A glutamate stands out among the leucines and alanines of one helix in this target, a type II toxin-antitoxin system toxin of the RelE/ParE family from Streptosporangiales. The binding site spans that helical surface and a neighbouring β-strand, and the binder was a 121-residue nanobody.

Target sequence: MEQATEYLLGLATARSKRKRRQAFDVAILLEELGATGVLENPLQHRQLEGELWELKTTELRLPYYELMDAEHGRIARITHVFEKAKGKTAEGKIPRAHIRRGLAIIEEDRKC

Starting nanobody: EVQLVESGGGLVQPGGSLRLSCAASGSISNFFYMAWYRQAPGKGRELVAGIRLVVLTNYADSVKGRFTISRDNAKNTLYLQMNSLRPEDTAVYYCAFRPLGYIYFGGFAYWGQGTLVTVSS

This is the structural model for those sequences.
Amino acid sequence: MEQATEYLLGLATARSKRKRRQAFDVAILLEELGATGVLENPLQHRQLEGELWELKTTELRLPYYELMDAEHGRIARITHVFEKAKGKTAEGKIPRAHIRRGLAIIEEDRKC
Amino acid sequence: EVQLVESGGGLVQPGGSLRLSCAASGSISNFFYMAWYRQAPGKGRELVAGIRLVVLTNYADSVKGRFTISRDNAKNTLYLQMNSLRPEDTAVYYCAFRPLGYIYFGGFAYWGQGTLVTVSS
């Protein structure tokens, strides 16, 4: 949780125009999801493993999982944010460490 | 939860200025989107200005150059500085905040109760 917030805030305040664009792309995606409740473009999200999914922008990946909140109904929690791998073969380049990190955060959340 | 209270509305002559405040009951650093909307009588609610991810601002074309959105994290307050006011800016102004780190598929945001701004001679 803190990582995703800190990461995105860091991008939004960066001197680099490229990094600020990365943050803007995420903000637009999150606003669209919050407004519609539906992802219409399958290239913007996919399942990684078990209940872990990921949202995608051009340069960033945002693993998430869905849960049912007693007050707010269906919600998604973004576990962390990372930059897309530099390689061209994206299908073979999903870092397993990021999958393990996302799954570990789900387990940690459930201890509460 | 988070409660939002707007203040600073009132009656002002065309060309005048007002500063709206939206005070939050909790930390505003946890919101990815904070915005001002307005609703004129008989019309729908429209976006006026927003801040995404703390610093990424956007404005409706009708207010660009005249209004400035800003925030003060220490006071947990969102501001709207309104200059060069026109009669068409007359509306009830609302603030809305959406949390960071979660996506609410029902379209959830925290809303204030609104503050009335009247611009007339």
């Amino acid at each position: 949780m803190e990582q995703a917030t800190e990461y995105l805030l860091g991008l939004a305040t960066a001197r680099s125009k490229r990094k600020r664009r990365q943050a803007f792309d995420v903000a637009i995606l999150l606003e669209e999801l919050g407004a519609t409740g539906v992802l219409e473009n399958p290239l913007q999200h996919r399942q990684l493993e078990g209940e872990l999914w990921e949202l995608k922008t051009t340069e960033l990946r945002l693993p998430y999982y869905e849960l049912m909140d007693a007050e707010h109904g269906r919600i998604a929690r973004i576990t962390h944010v990372f930059e897309k791998a530099k390689g061209k073969t994206a299908e073979g380049k999903i870092p397993r460490a990021h999958i393990r990190r996302g799954l570990a955060i789900i387990e940690e959340d459930r201890k509460c | 939860e988070v409660q939002l209270v707007e203040s600073g509305g009132g009656l002002v002559q065309p060309g005048g200025s007002l500063r709206l405040s939206c005070a939050a009951s909790g930390s505003i650093s946890n919101f990815f989107y904070m915005a001002w909307y307005r609703q004129a009588p008989g019309k729908g609610r429209e976006l006026v200005a927003g801040i995404r991810l703390v610093v990424l601002t956007n404005y409706a074309d009708s207010v660009k150059g005249r209004f400035t959105i800003s925030r003060d994290n220490a006071k947990n307050t969102l501001y709207l500085q309104m200059n060069s006011l026109r009669p068409e800016d007359t509306a009830v102004y609302y603030c809305a905040f959406r949390p960071l780190g979660y996506i609410y598929f029902g379209g959830f945001a925290y809303w204030g109760q609104g503050t009335l701004v009247t611009v007339s001679s």

Every structure and every effect on binding described here was computed, and none was measured. Residues are numbered sequentially along each chain, without an antibody numbering scheme.

In the starting model, which served as the first running best, the binder's CDR1 and CDR2 lay against the helices, where R52 formed a salt bridge with that glutamate, target E31. CDR3 ran alongside the strand, making backbone hydrogen bonds to target R74, A76 and I78.

The first variant combined F32→Y in CDR1, L53→N in CDR2, and Y102→F and F105→L in CDR3, and it was predicted to be strongly deleterious. L53 had rested on target L8, A23 and A27, a nonpolar patch that probably suits an amide poorly, while F105 had reached from target G37 to the strand. The variant could not be placed reliably, so the cause remained uncertain.

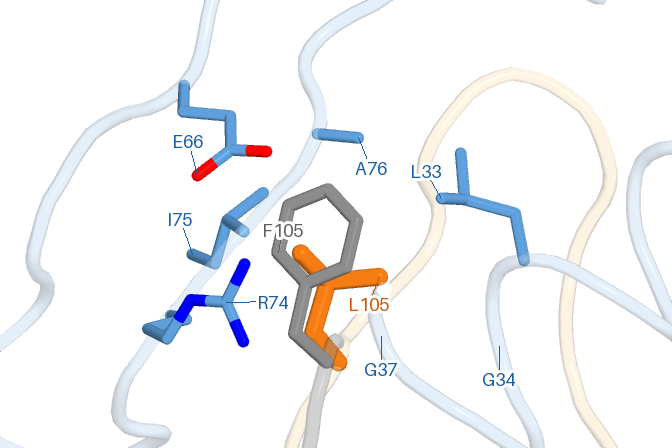
F105→L beside target G37, E66 and R74, with the old side chain in gray, the new one in orange and target residues in blue. These views use one predicted model apiece and draw its polar contacts as dashes; the text counts only contacts that most of the models share.

F32→W with L100→Q in CDR3 was predicted to be neutral. F32 had touched target L30, and the larger tryptophan also reached A4, T5, L8 and I78. Both new side chains hydrogen-bonded to target T5, against which L100 had only packed. The added contacts brought no evident gain, and the running best stood.

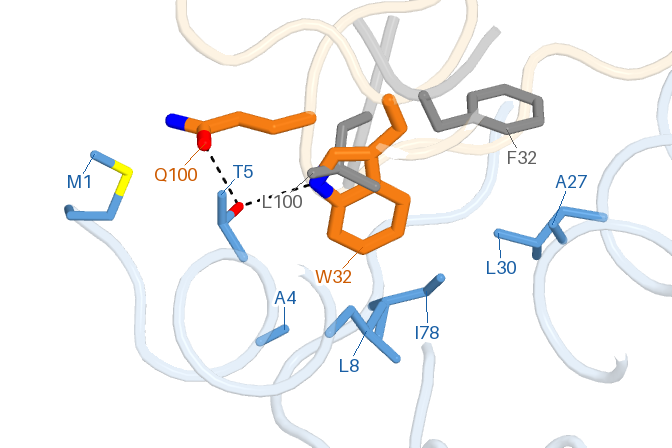
F32→W and L100→Q near target T5, L8 and L30.

A variant carrying F32→P, R52→L and the CDR3 mutations Y104→R and F108→V underperformed in silico, and its position on the target was uncertain. Leucine could not reproduce the salt bridge to target E31, and the rings that had lain against target L30, H72 and I75 were gone. Any of these losses may have contributed.

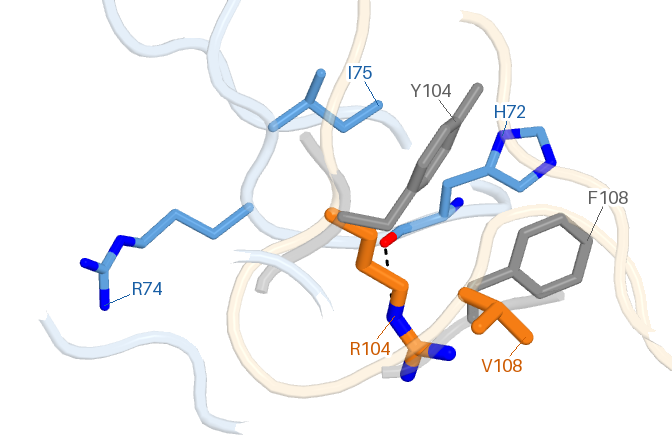
Y104→R and F108→V near target H72, R74 and I75.

L53→Y, Y102→R, I103→R and Y104→D together gave what was expected to be a much weaker binder, with no dependable docking. I103, in the middle of CDR3, had sat among target L30, L33, A76 and I78, an unlikely home for a charge. An arginine at 102 might also have been repelled by target R77.

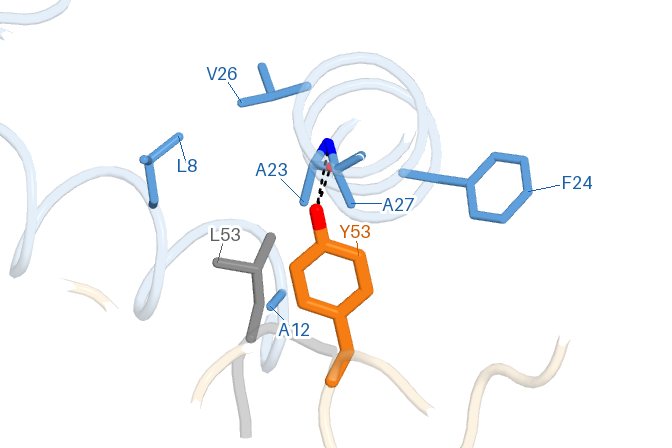
L53→Y among target L8, A23, F24 and A27.

Within CDR2, R52→Y and V54→G left the predicted binding about the same. Tyrosine exchanged the salt bridge to target E31 for a hydrogen bond and packing, while glycine gave up the valine's contact with target L9. The salt bridge therefore seemed replaceable, although neither mutation was kept at this point.

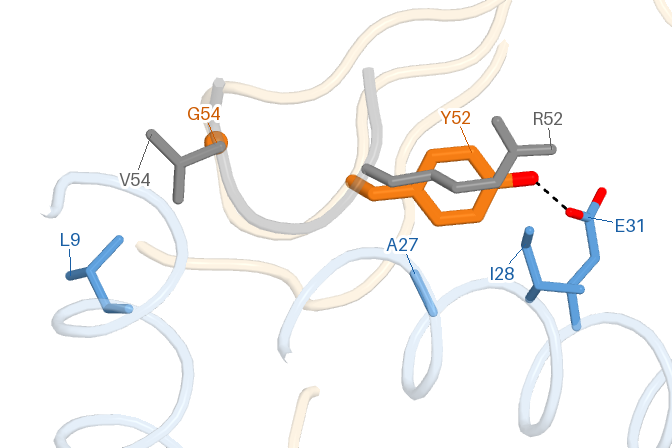
R52→Y and V54→G near target L9, A27 and E31.

The pair Y102→D and F105→I was also neutral in silico and was set aside. Aspartate retained the tyrosine's contacts with target I75 and R77 and added a salt bridge to the latter. Isoleucine kept the backbone bond to target R74 and touched L33, but lost the ring's contacts with E66, I75 and A76. A gain and a loss may have cancelled.

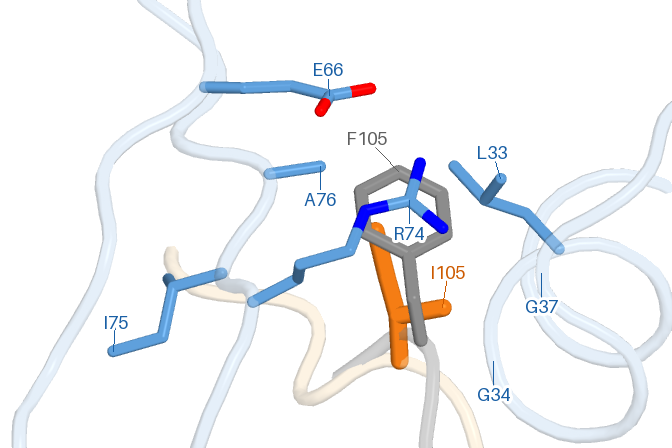
F105→I among target L33, G37, E66 and R74.

R52→Y, combined with F105→Y, F108→Y and A109→R in CDR3, outperformed the starting design in silico. Y105 occupied much the same place as the phenylalanine and added a hydrogen bond to target E66. Y108 moved from target H72 to hydrogen-bond with E31, while R109 bonded to H72, where alanine had made no lasting contact. Y52 still touched target A27, without the salt bridge. The new polar contacts plausibly helped, and all four mutations entered the running best.

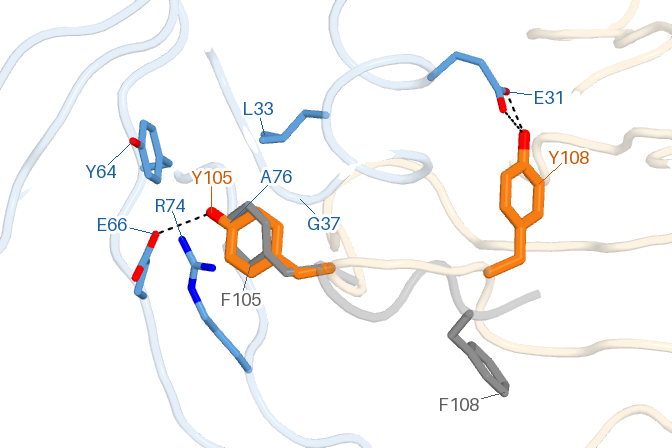
F105→Y and F108→Y near target E31, L33, E66 and R74.

Next came V55→G and L56→Y in CDR2 with the reversion Y105→F, a combination that was superior by the score and became the running best. Glycine lost the valine's contact with target A12, and Y56 kept only F24 of the leucine's partners. The hydrogen bonds to target E66 and E31 from positions 105 and 108 disappeared. However, Y52 now reached target F24 and I28, and F32 reached E31, so a better seating on the helix may have outweighed the losses.

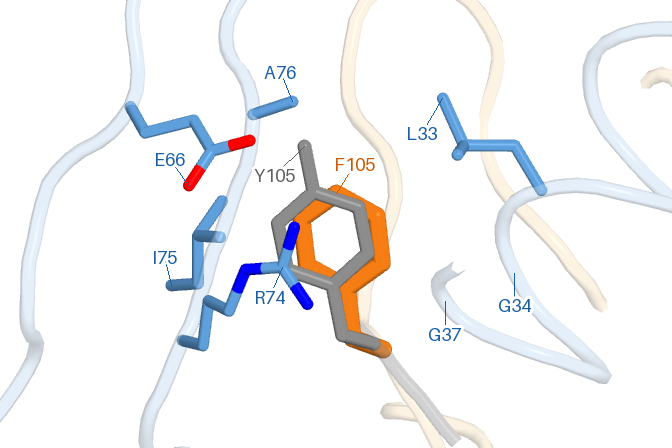
Y105→F among target L33, G37, E66 and I75.

G101→L in CDR3, together with F105→Y, was predicted to be beneficial, and both were carried forward. Glycine had offered only a backbone bond to target I78. Leucine preserved it and added packing against target E2, A4 and I78, apparently filling unused space. Y105 regained its bond to target E66, and Y52 formed one to E31. Since improvements had accompanied both directions of the swap at 105, the hydroxyl's own value was unclear.

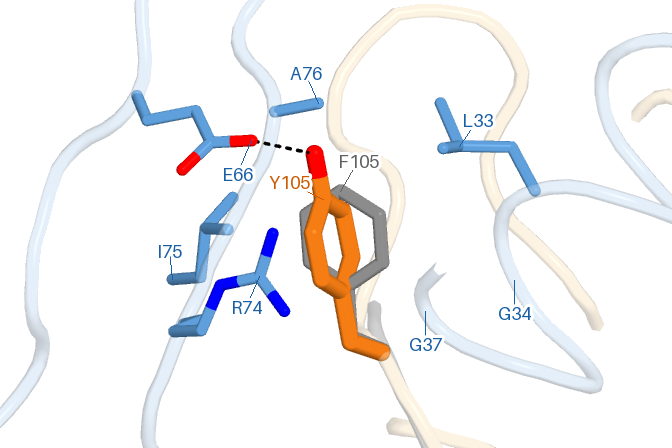
F105→Y among target L33, E66, R74 and A76.

With S29→L in CDR1 and I103→M, the design was inferior by the score. Leucine touched target L9, as serine had. Methionine held the backbone bond to target A76 and the contact with L30 but lost L33, suggesting that the branched isoleucine fitted this spot better.

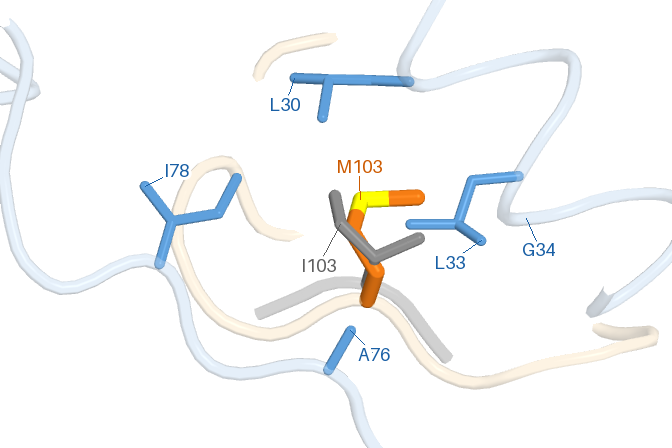
I103→M near target L30, L33 and A76.

I103→N and Y104→G were predicted to be severely deleterious, and no trustworthy complex emerged. Isoleucine had packed against target L30 and L33, and tyrosine against H72 and I75. A small amide and a flexible glycine probably left the centre of CDR3 with too little nonpolar surface to anchor it.

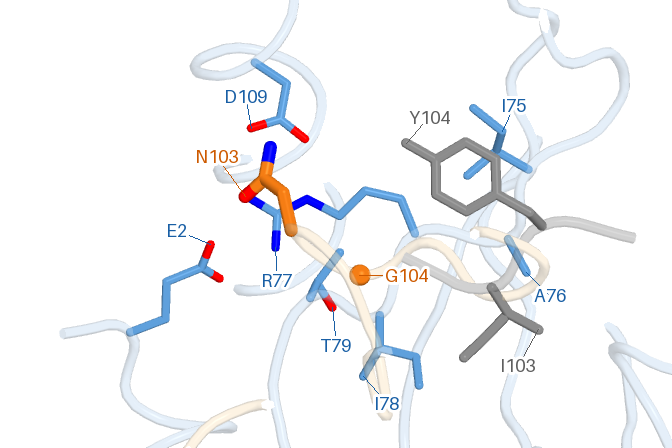
I103→N and Y104→G, laid onto the earlier design's pose, with target I75, A76, R77 and I78.

S29→V and Y56→R yielded an expected stronger binder, which became the running best. Valine took over the contact with target L9, and arginine lay against target F24 as tyrosine had. Valine is a more hydrophobic partner for leucine than serine is, and arginine can stack on an aromatic ring, but the unchanged contacts did not explain the gain.

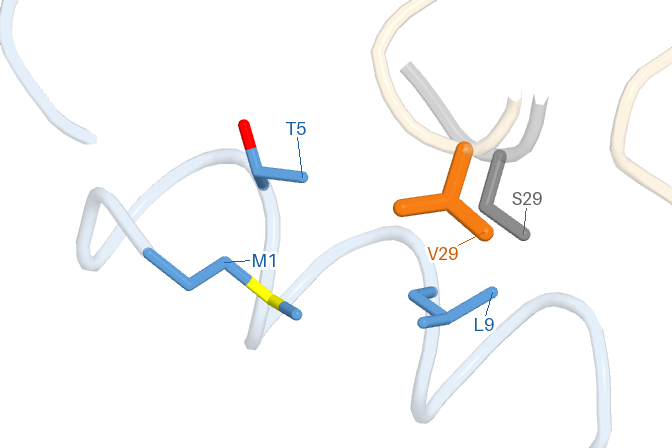
S29→V near target M1, T5 and L9.

The CDR3 pair Y105→E and G107→A underperformed badly in silico. Glutamate formed a salt bridge with target R74 but gave up the ring's contacts with L33, G37, E66 and A76. Alanine lost the backbone bond that glycine had made to target G34, perhaps because its methyl group prevented so close an approach. The new charge pair did not make up for the combined changes.

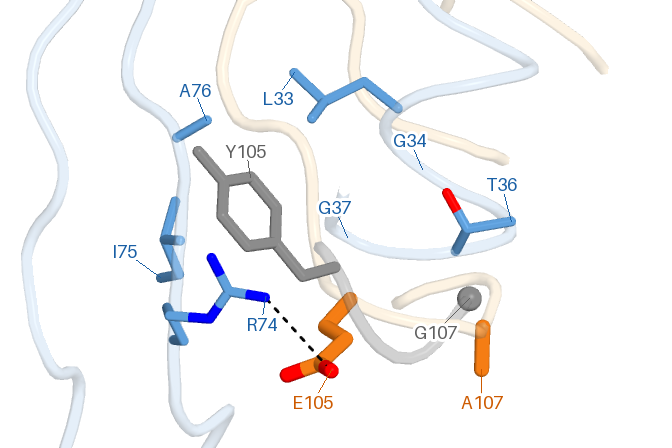
Y105→E and G107→A near target L33, G34, G37 and R74.

Y52→W, L53→D and Y108→F were together far inferior by the score. Tryptophan still covered target F24, A27 and I28 but no longer engaged E31. L53 had been packing on target L9 and A12, whereas aspartate only grazed the helices, as might be expected of a charge facing a greasy surface. Position 108 also lost its hold on target H72.

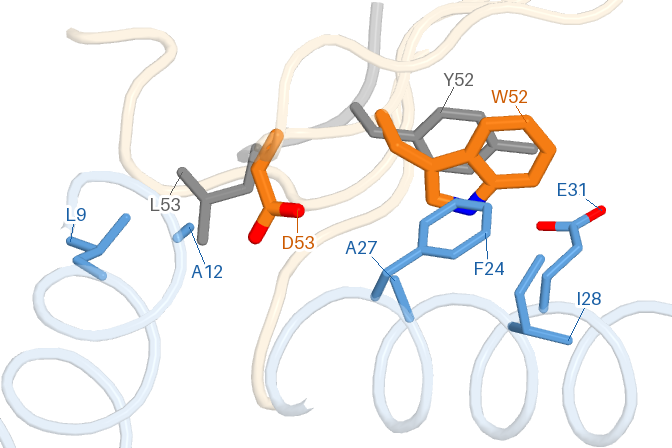
Y52→W and L53→D near target L9, A12, F24 and E31.

A much weaker binder was also predicted for F32→D, Y52→R, L101→I and Y104→K. Aspartate abandoned the ring's packing on target L30 and E31, where like charges would repel. Arginine restored the salt bridge to target E31 but lost A27 and I28. Isoleucine no longer reached target E2, and lysine lost target I75. The likely problem was thinner packing across the interface.

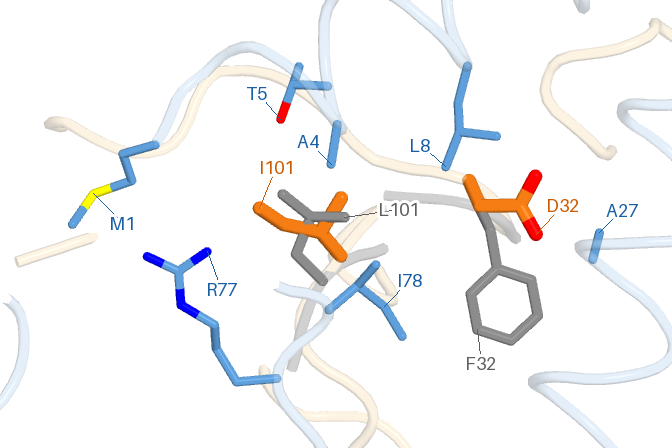
L101→I and F32→D near target A4, L8, A27 and I78.

Combining Y52→G, L101→G, Y102→D and I103→V proved strongly deleterious in silico. The glycines removed most of the packing at their positions, along with the hydrogen bonds to target E31 and I78, and the nanobody shifted on the target. Valine kept the isoleucine's partners, and aspartate again paired with target R77, so the two lost side chains were the likelier cause.

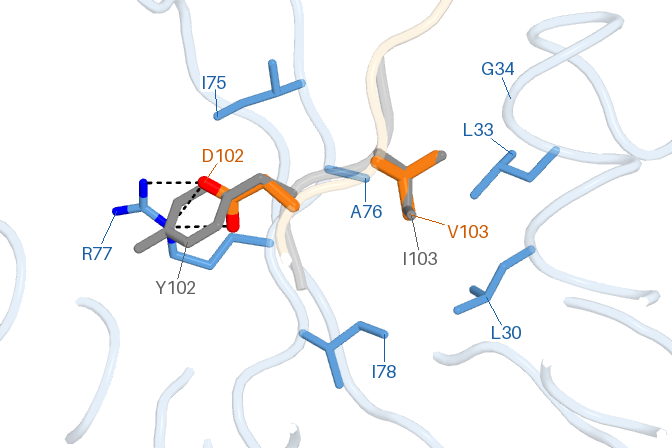
I103→V and Y102→D near target L30, L33, I75 and R77.

F32→Q with Y108→Q underperformed the running best in silico. Of the phenylalanine's partners, target A27, L30 and E31, glutamine retained only A27. Q108 replaced packing on target H72 with a hydrogen bond to its backbone. The binder's R98 gained a salt bridge to target E31, but V29, Y52 and L101 each lost some packing, and the trade appeared unfavorable.

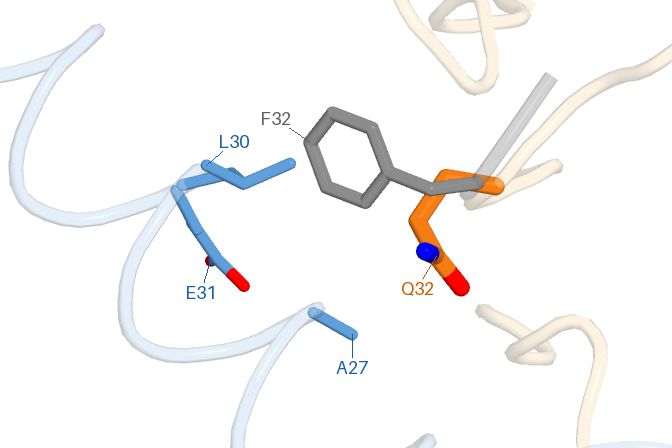
F32→Q beside target A27, L30 and E31.

The set F32→L, Y52→F, Y105→H and Y108→F was expected to bind more weakly. L32 and F52 preserved their predecessors' packing, but F52 had no hydroxyl for target E31. H105 lost target E66 and A76 while gaining I75, and F108 left target H72. The missing hydrogen bonds to the two glutamates offered a plausible, though unisolated, explanation.

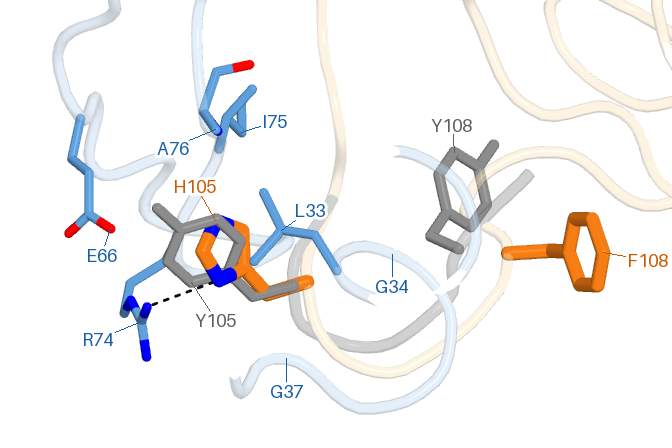
Y105→H and Y108→F with target L33, G37, E66 and R74.

F32→Y paired with Y102→N was predicted to be deleterious. Y32 kept the ring's contacts and added a hydrogen bond to the backbone of target E31, though Y52 stopped packing against that residue. Asparagine still hydrogen-bonded to target R77 but no longer lay along it. Once more, lost packing may have outweighed a new polar contact.

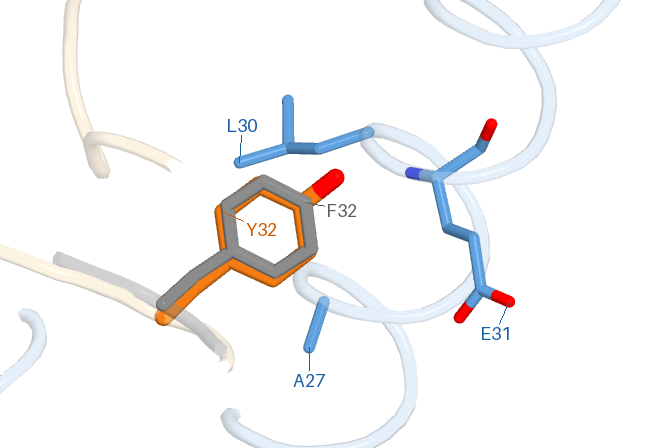
F32→Y beside target A27, L30 and E31.

The best design overall was the one completed by S29→V and Y56→R. Relative to the start, it carried S29→V, R52→Y, V55→G, L56→R, G101→L, F105→Y, F108→Y and A109→R. It was predicted to be a much stronger binder, with a confidently modelled interface.

Final nanobody: EVQLVESGGGLVQPGGSLRLSCAASGSIVNFFYMAWYRQAPGKGRELVAGIYLVGRTNYADSVKGRFTISRDNAKNTLYLQMNSLRPEDTAVYYCAFRPLLYIYYGGYRYWGQGTLVTVSS

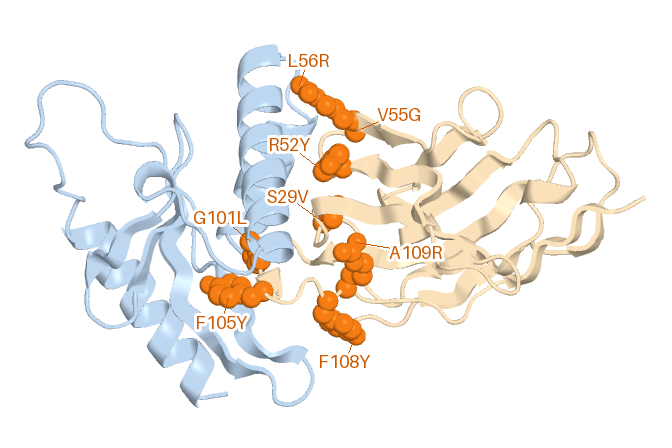
The whole final complex, with the target in pale blue, the binder in pale orange and side chains that differ from the start as orange spheres.

For this target, the predictions favor a CDR3 whose backbone pairs with target I78, A76 and R74 through binder positions 101, 103 and 105. The preferred side chains are leucine at 101 against target A4 and I78, a branched hydrophobe at 103 against L30 and L33, and an aromatic ring at 105 between G37 and the strand. Tyrosines at 102, 104 and 108 cover target R77, I75 and H72, and glycine at 107 bonds to target G34.

On the helices, the models favor nonpolar residues at binder positions 29 and 53 near target L9, an aromatic ring at 32 over target L30, and a tyrosine at 52 that both packs around target F24 and I28 and hydrogen-bonds to E31. Because mutations always came in groups, these preferences are inferences. The predictions argue against charged or small polar residues at 32, 53 and 103, against stripping side chains from 52, 101 or 104, and against giving up broad packing for a single salt bridge.